# Fitting a nanobody to a viral terminase

A tyrosine sits in a short strand near the start of the target, just ahead of helices rich in leucine and arginine. The protein is a terminase from a viral metagenome, possibly just one domain of it.

Target: MATDSYTYGLSREEGQRLLVYRRALSAARTLLPHSPATHEVTAALSLALLDLLNLRDERRRDESRHQEEEHVEAMREEASRG

Starting nanobody: QVQLQESGGGLVQAGGSLRLSCAASGSGFEDSLMGWYRQAPGKQRELLASIFIDGGEEYADSVKDRFTISRDNAKNTVYLQINSLKPEDTAVYYCNSLYMLGPFILIAYWGQGTQVTVSS

Folding the sequences together gives this model.
């Protein structure tokens, strides 16, 4: 499979922050479609999402690398007893 | 569910250009936040450009004057035009699609990456 997928849970603070942006965007698109204000809210939401994604992806990659290192080390120990 | 296929990478001389493509399949392409990232060996993944749900574009300051993101909703494809390439642009370039499944749940899809190598 060429595509990886990852699901991330958000903290209460993270989720509430994004919810504020999502509600603001919904209202702006309804009331002021195509306005600079709607673009600004969209940009803020997108940047917040990308920042959270980068932080989560870095944490996930670090955890996966440590788990793989532990797995490889366990395999080496098992083979040397062998 | 969502599949992302990057293409367009390769070896190029400094000052050259490449056009990267990311074809998406699956539902929700127009509702996703799409982006291009790169990662050089030993460095953290770096956001280069994103294209917002409403079609707005955002760029990292380091590439703002050389890179252009665009999307073609009819083809479910996002492009990254990378011009005036420098050796420091050498990296694996990744396409990303980000969806909000609920107020506290994100799902991210990452392509396999396409290698860009810039020689001097």
């Amino acid at each position: 499979m060429a595509t990886d997928s990852y699901t991330y849970g958000l903290s209460r603070e993270e989720g509430q922050r994004l919810l504020v942006y999502r509600r603001a965007l919904s209202a702006a698109r309804t009331l002021l479609p195509h306005s600079p204000a709607t673009h600004e809210v969209t940009a803020a939401l997108s940047l917040a999402l990308l920042d959270l994604l980068n932080l989560r992806d870095e944490r996930r990659r670090d955890e996966s690398r440590h788990q793989e290192e532990e797995h490889v080390e366990a395999m080496r120990e098992e083979a040397s007893r062998g | 569910q969502v599949q992302l296929q990057e293409s367009g990478g390769g070896l190029v001389q400094a000052g050259g250009s490449l056009r990267l493509s990311c074809a998406a399949s699956g539902s929700g392409f127009e509702d996703s936040l799409m982006g291009w990232y790169r990662q050089a060996p030993g460095k953290q993944r770096e956001l280069l450009a994103s294209i917002f749900i409403d079609g707005g574009e955002e760029y990292a300051d380091s590439v703002k004057d050389r890179f252009t993101i665009s999307r073609d909703n009819a083809k479910n494809t996002v492009y990254l035009q990378i011009n005036s390439l420098k050796p420091e642009d050498t990296a694996v370039y990744y396409c990303n699609s980000l969806y909000m499944l609920g107020p506290f749940i994100l799902i991210a899809y990452w392509g396999q990456g396409t290698q860009v190598t810039v020689s001097s």

Every structure and effect here comes from computational prediction, not measurement. Numbering runs sequentially along each chain, without an antibody scheme. Replacements are always in the binder, and each step is compared with the baseline, the best design so far.

## The CDR3 and CDR2 loops

The first step combines I107→T and A108→I in CDR3. The starting design has no reliable pose, so neither old residue has assignable contacts. This variant is predicted to lose affinity. It also lacks a dependable pose, leaving the loss unexplained.

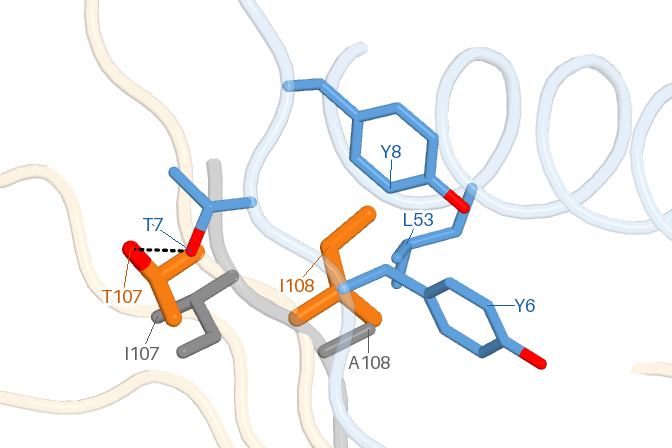
I107→T and A108→I near target Y6, T7 and Y8, with old side chains gray, new ones orange and target residues blue. Throughout, dashed lines are the polar contacts of just the one model drawn; the discussion ignores those that don't recur across predictions.

Next, G55→N replaces a CDR2 glycine whose contacts are likewise unknown. The G55→N form is predicted to grip the target far more tightly and becomes the baseline. N55 makes no consistent target contact, so the interface offers no direct explanation. Replacing a flexible glycine may help settle the loop.

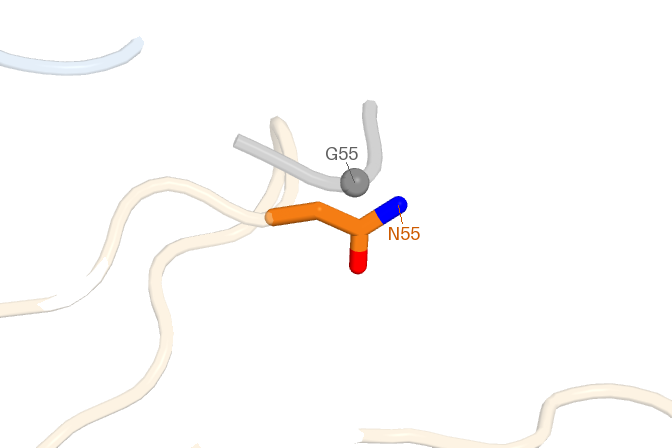
G55→N, with no target residue close enough to be drawn.

P103→V and L106→I come together in CDR3. P103 grazes target L10, G15 and R22, while L106 pairs its backbone with target Y8 and rests against L10, L49 and L52. The predicted effect is that binding gets much weaker. No reliable pose remains. Isoleucine's early branch may fit poorly among those leucines, but this step cannot separate the replacements.

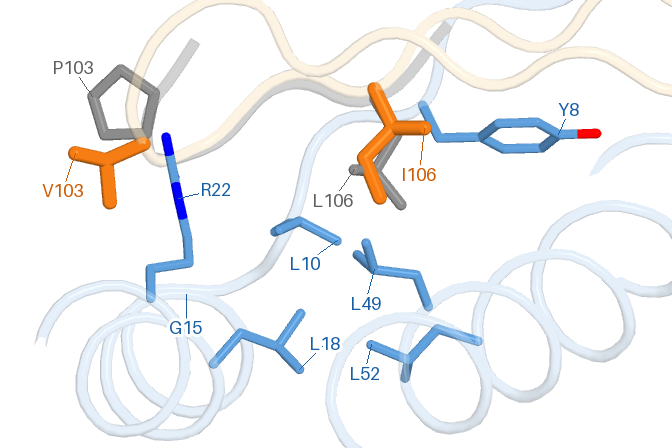
P103→V and L106→I near target Y8, L10, G15, L49 and L52.

## The helical face

I53→L changes a CDR2 residue that only brushes target R29, T42, L45, S46 and L49. The variant gains predicted affinity and is carried forward. The new leucine packs against target L25 and R29, although binder Y37 loses a hydrogen bond to target N54. Moving the branch outward probably turns glancing contacts into a snug fit.

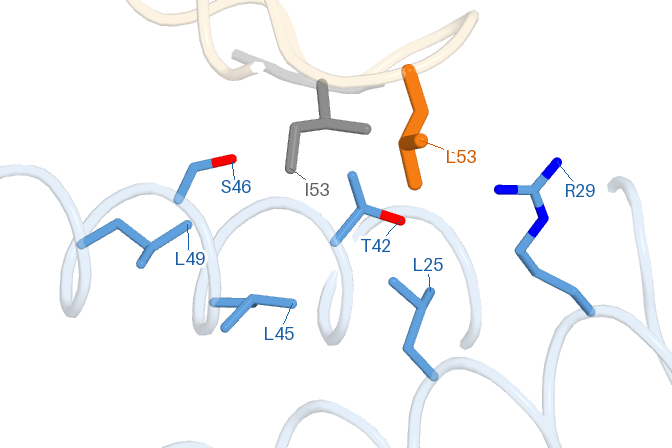
I53→L near target L25, R29, T42 and L45.

L98→P replaces a CDR3 leucine lying against target L49 and L53. The modelled form grips much less tightly and has no settled pose. Proline probably both removes hydrophobic packing and distorts the base of the loop.

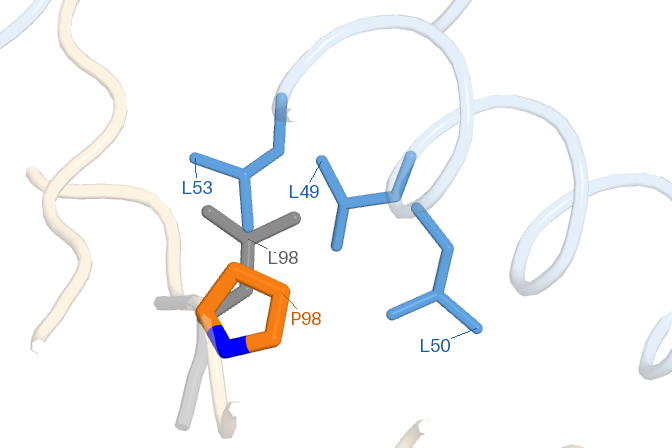
L98→P near target L49, L50 and L53.

## Around the rim

Y109→F removes the hydroxyl from a CDR3 ring resting on target T3 and S5. The expected effect is that binding gets neither appreciably stronger nor weaker, so Y109 stays. Phenylalanine keeps the same packing, and binder Y37 regains its bond to target N54. The hydroxyl appears dispensable.

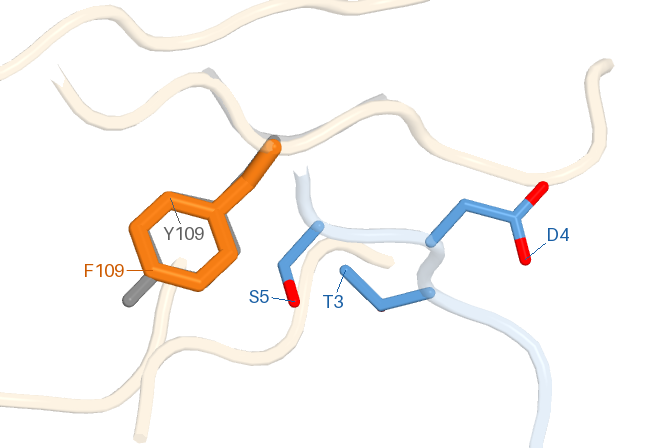
Y109→F near target T3, D4 and S5.

F52→W enlarges a CDR2 ring that sits against target L45 and S46. This variant is predicted to lose a great deal of affinity. Tryptophan packs against target L45 and L49 and hydrogen-bonds to S46, and binder E58 reaches target A43. However, binder L106 loses target L52. The larger ring may shift the binder, so that new local contacts come at the expense of the overall fit.

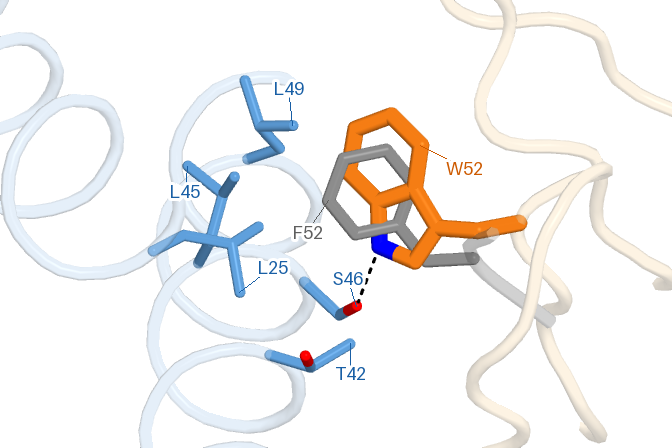
F52→W near target L45, S46 and L49.

## Along the target's strand and the loop beyond it

F104→H changes a CDR3 residue whose backbone pairs with target L10 and whose ring lies over R12 and G15. The F104→H form is expected to grip far less tightly. The backbone bond survives, but the ring packing disappears, and binder P103 loses the contact it has in this baseline with target L19. Histidine is probably too small and polar to cover the flat patch that a helical glycine exposes.

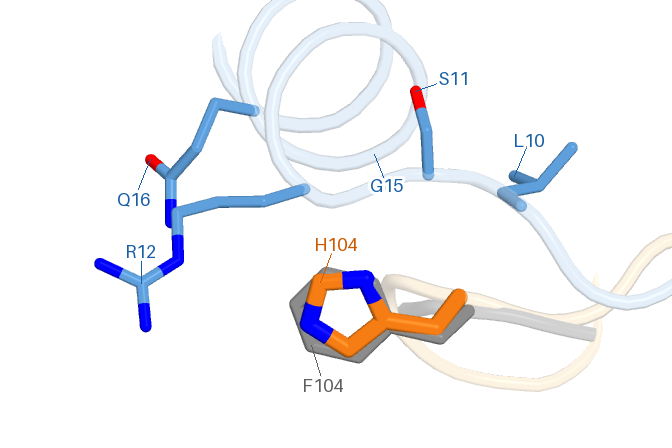
F104→H near target L10, R12 and G15.

A108→P alters a residue that hydrogen-bonds, backbone to backbone, with target Y6. The predicted effect is that binding gets much weaker. The model finds no dependable pose. Proline has no amide hydrogen and suits a paired strand poorly, so it probably disrupts CDR3's alignment with the target.

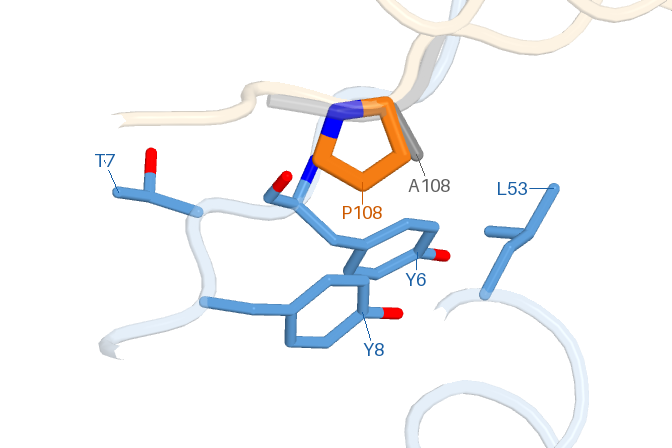
A108→P, laid onto the earlier design's pose, near target Y6, T7 and Y8.

Y109→N returns to the ring on target T3 and S5. The variant suffers a large predicted loss of affinity. Asparagine hydrogen-bonds to target S5 but gives up the packing. Elsewhere, binder M100 gains target L18, while binder F52 and P103 lose target L45 and L19, respectively. Since phenylalanine is tolerated here, the ring seems to matter more than a polar group.

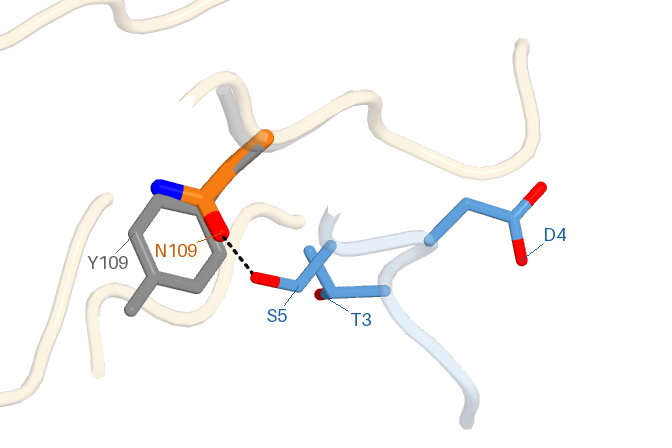
Y109→N near target T3, D4 and S5.

## The leucine patch and its borders

L33→N replaces a CDR1 leucine nestled against target S46, L49 and L50. This form is predicted to grip much less tightly. No reliable pose emerges. Asparagine is similar in size, but burying its amide against leucines probably costs hydrogen bonds to water with little in return.

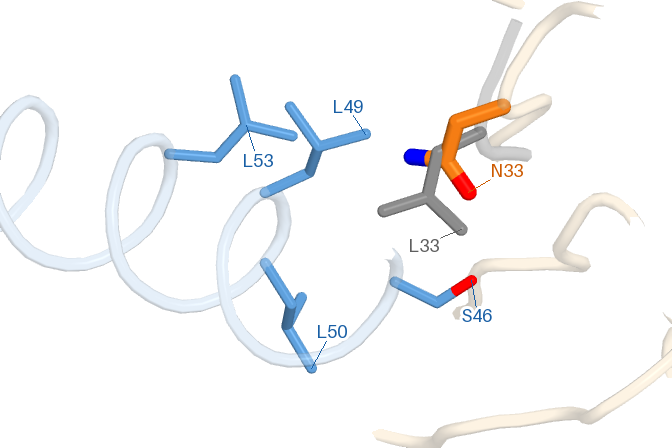
L33→N near target S46, L49 and L50.

L106→F enlarges the residue that pairs with target Y8 and tucks against L10, L49 and L52. The computed effect is that binding weakens sharply. The pose becomes uncertain. Together with the earlier isoleucine-containing variant, this suggests a pocket that selects for shape as well as hydrophobicity.

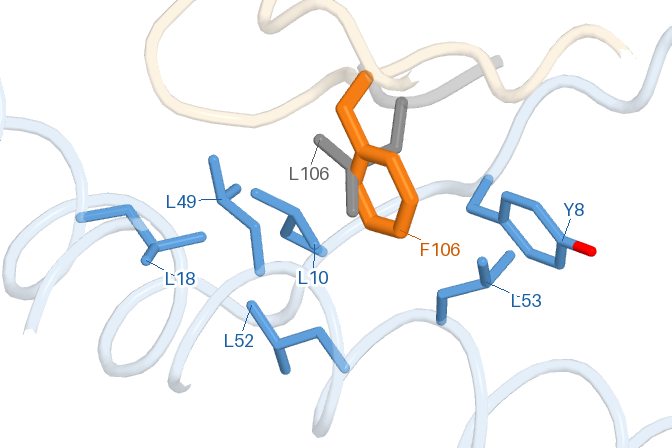
L106→F near target Y8, L10, L49 and L52.

D54→H changes a CDR2 aspartate in light contact with target R29. The variant is predicted to lose much of its affinity. It has no trustworthy pose. So faint a contact explains little, though the negative charge may attract the arginine, or aspartate may support the CDR2 turn.

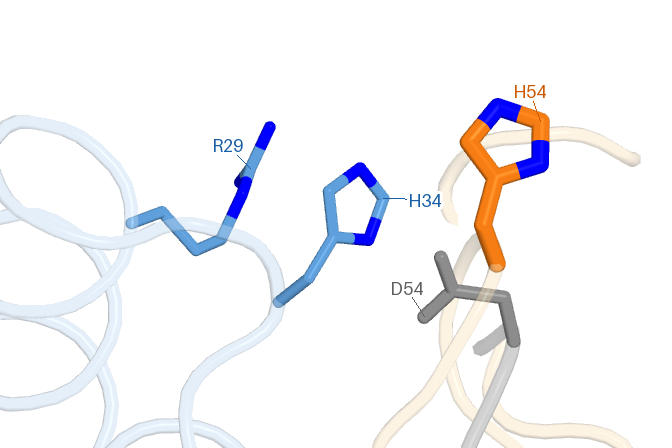
D54→H near target R29 and H34.

L98→I reshapes the side chain against target L49 and L53. The modelled form grips less tightly. Isoleucine keeps both partners, and binder M100 gains target L45, but binder Q112 loses its hydrogen bond to the backbone of target A2. Branching close to the backbone may nudge the binder out of position, a milder disturbance than proline's.

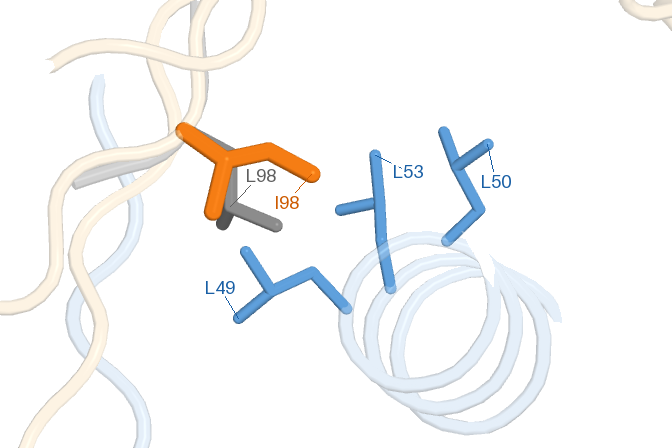
L98→I near target L49, L50 and L53.

L53→T and G56→D come together in CDR2. Binder L53 rests against target L25 and R29, and G56 skims target T42 and S46. Binding is predicted to get far weaker. No clear pose remains. Threonine may be too short and polar, or aspartate may crowd the space glycine leaves, and the two cannot be told apart here.

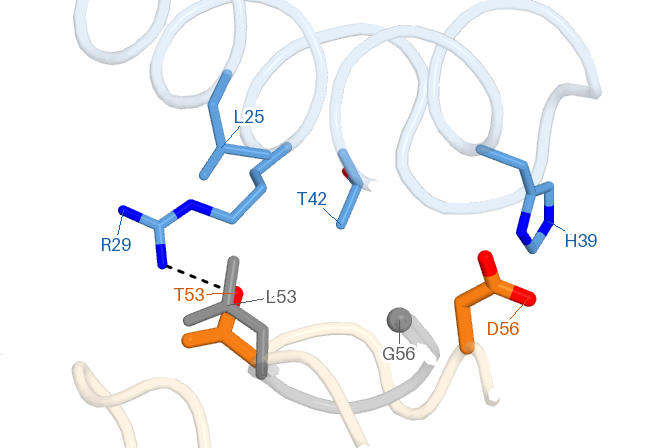
L53→T and G56→D near target L25, R29, H39 and T42.

## CDR3's tip and CDR1

P103→V is paired with F104→Y. P103 contacts target L19, while F104 bonds to the backbone of target L10 and covers R12 and G15. This variant is predicted to gain affinity and becomes the baseline. Valine packs against target G15 and L19, and tyrosine keeps phenylalanine's contacts while adding a hydrogen bond to target Q16. Binder G102 gains a backbone bond to target R22, though binder F52 loses target S46.

Either replacement, or both, could account for the gain. Valine's acceptability here does suggest that L106→I caused the earlier pair's loss, although the baselines differ.

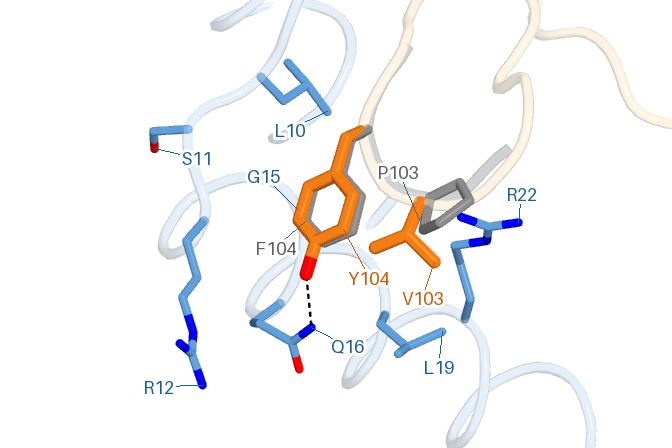
P103→V and F104→Y near target R12, G15, Q16, L19 and R22.

L33→I reshapes the leucine against target S46, L49 and L50. The L33→I form is expected to grip far less tightly. Isoleucine keeps target S46 and L49 but misses L50, which binder L47 also loses. CDR2 rearranges too: binder F52 trades target L45 for A43 and S46, binder D54 gains target T42, and binder L53 loses target R29. Given the asparagine result, this position seems to need both leucine's hydrophobicity and its shape.

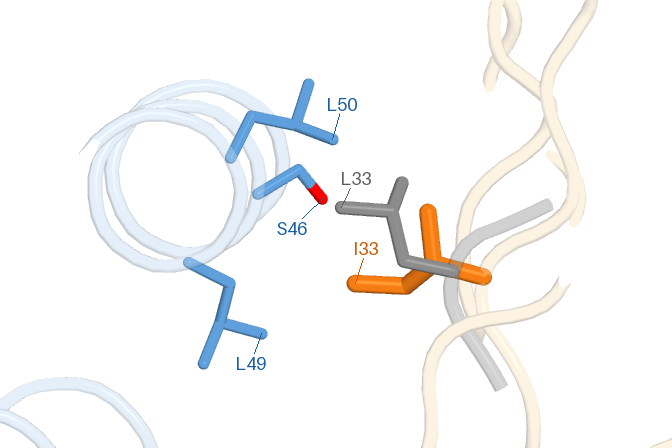
L33→I near target S46, L49 and L50.

## What this target wants

The best design carries G55→N, I53→L, P103→V and F104→Y. It is predicted to bind far better than the start, with moderate confidence in the modelled interface.

Final nanobody: QVQLQESGGGLVQAGGSLRLSCAASGSGFEDSLMGWYRQAPGKQRELLASIFLDNGEEYADSVKDRFTISRDNAKNTVYLQINSLKPEDTAVYYCNSLYMLGVYILIAYWGQGTQVTVSS

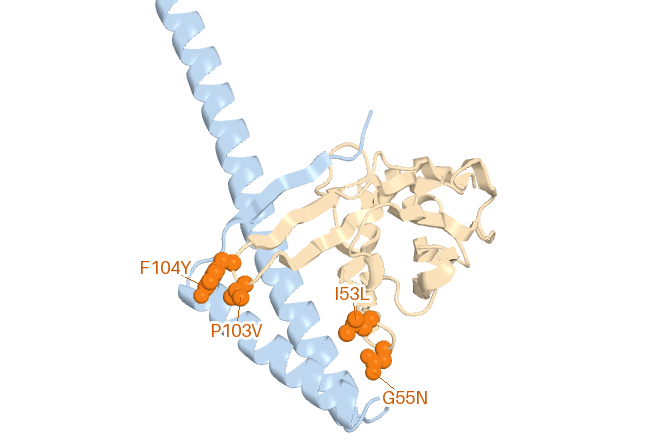
The final complex, with the target pale blue, the binder pale orange and side chains that differ from the start as orange spheres.

The predictions favor a binder that runs alongside the target's strand. Binder Y104, L106, A108 and W110 pair their backbones with target L10, Y8, Y6 and D4, respectively. Beside that pairing, they favor tyrosine or phenylalanine at binder 109, and valine with tyrosine at 103 and 104.

On the helices, they favor leucine at binder 33, 98 and 106, covering target L49, L50, L52 and L53. In CDR2, the preferred set is F52, L53, D54 and N55, the last of which hydrogen-bonds to target H39 and T42 in the final model. Binder R45 adds a salt bridge to target D57 near the like-charged R60 and R61, though no step tests it.

The predictions argue against proline at binder 98 or 108, larger rings at 52 or 106, and smaller polar residues at 33, 104 or 109. Even isoleucine is predicted to be a poor substitute for leucine on this helical face.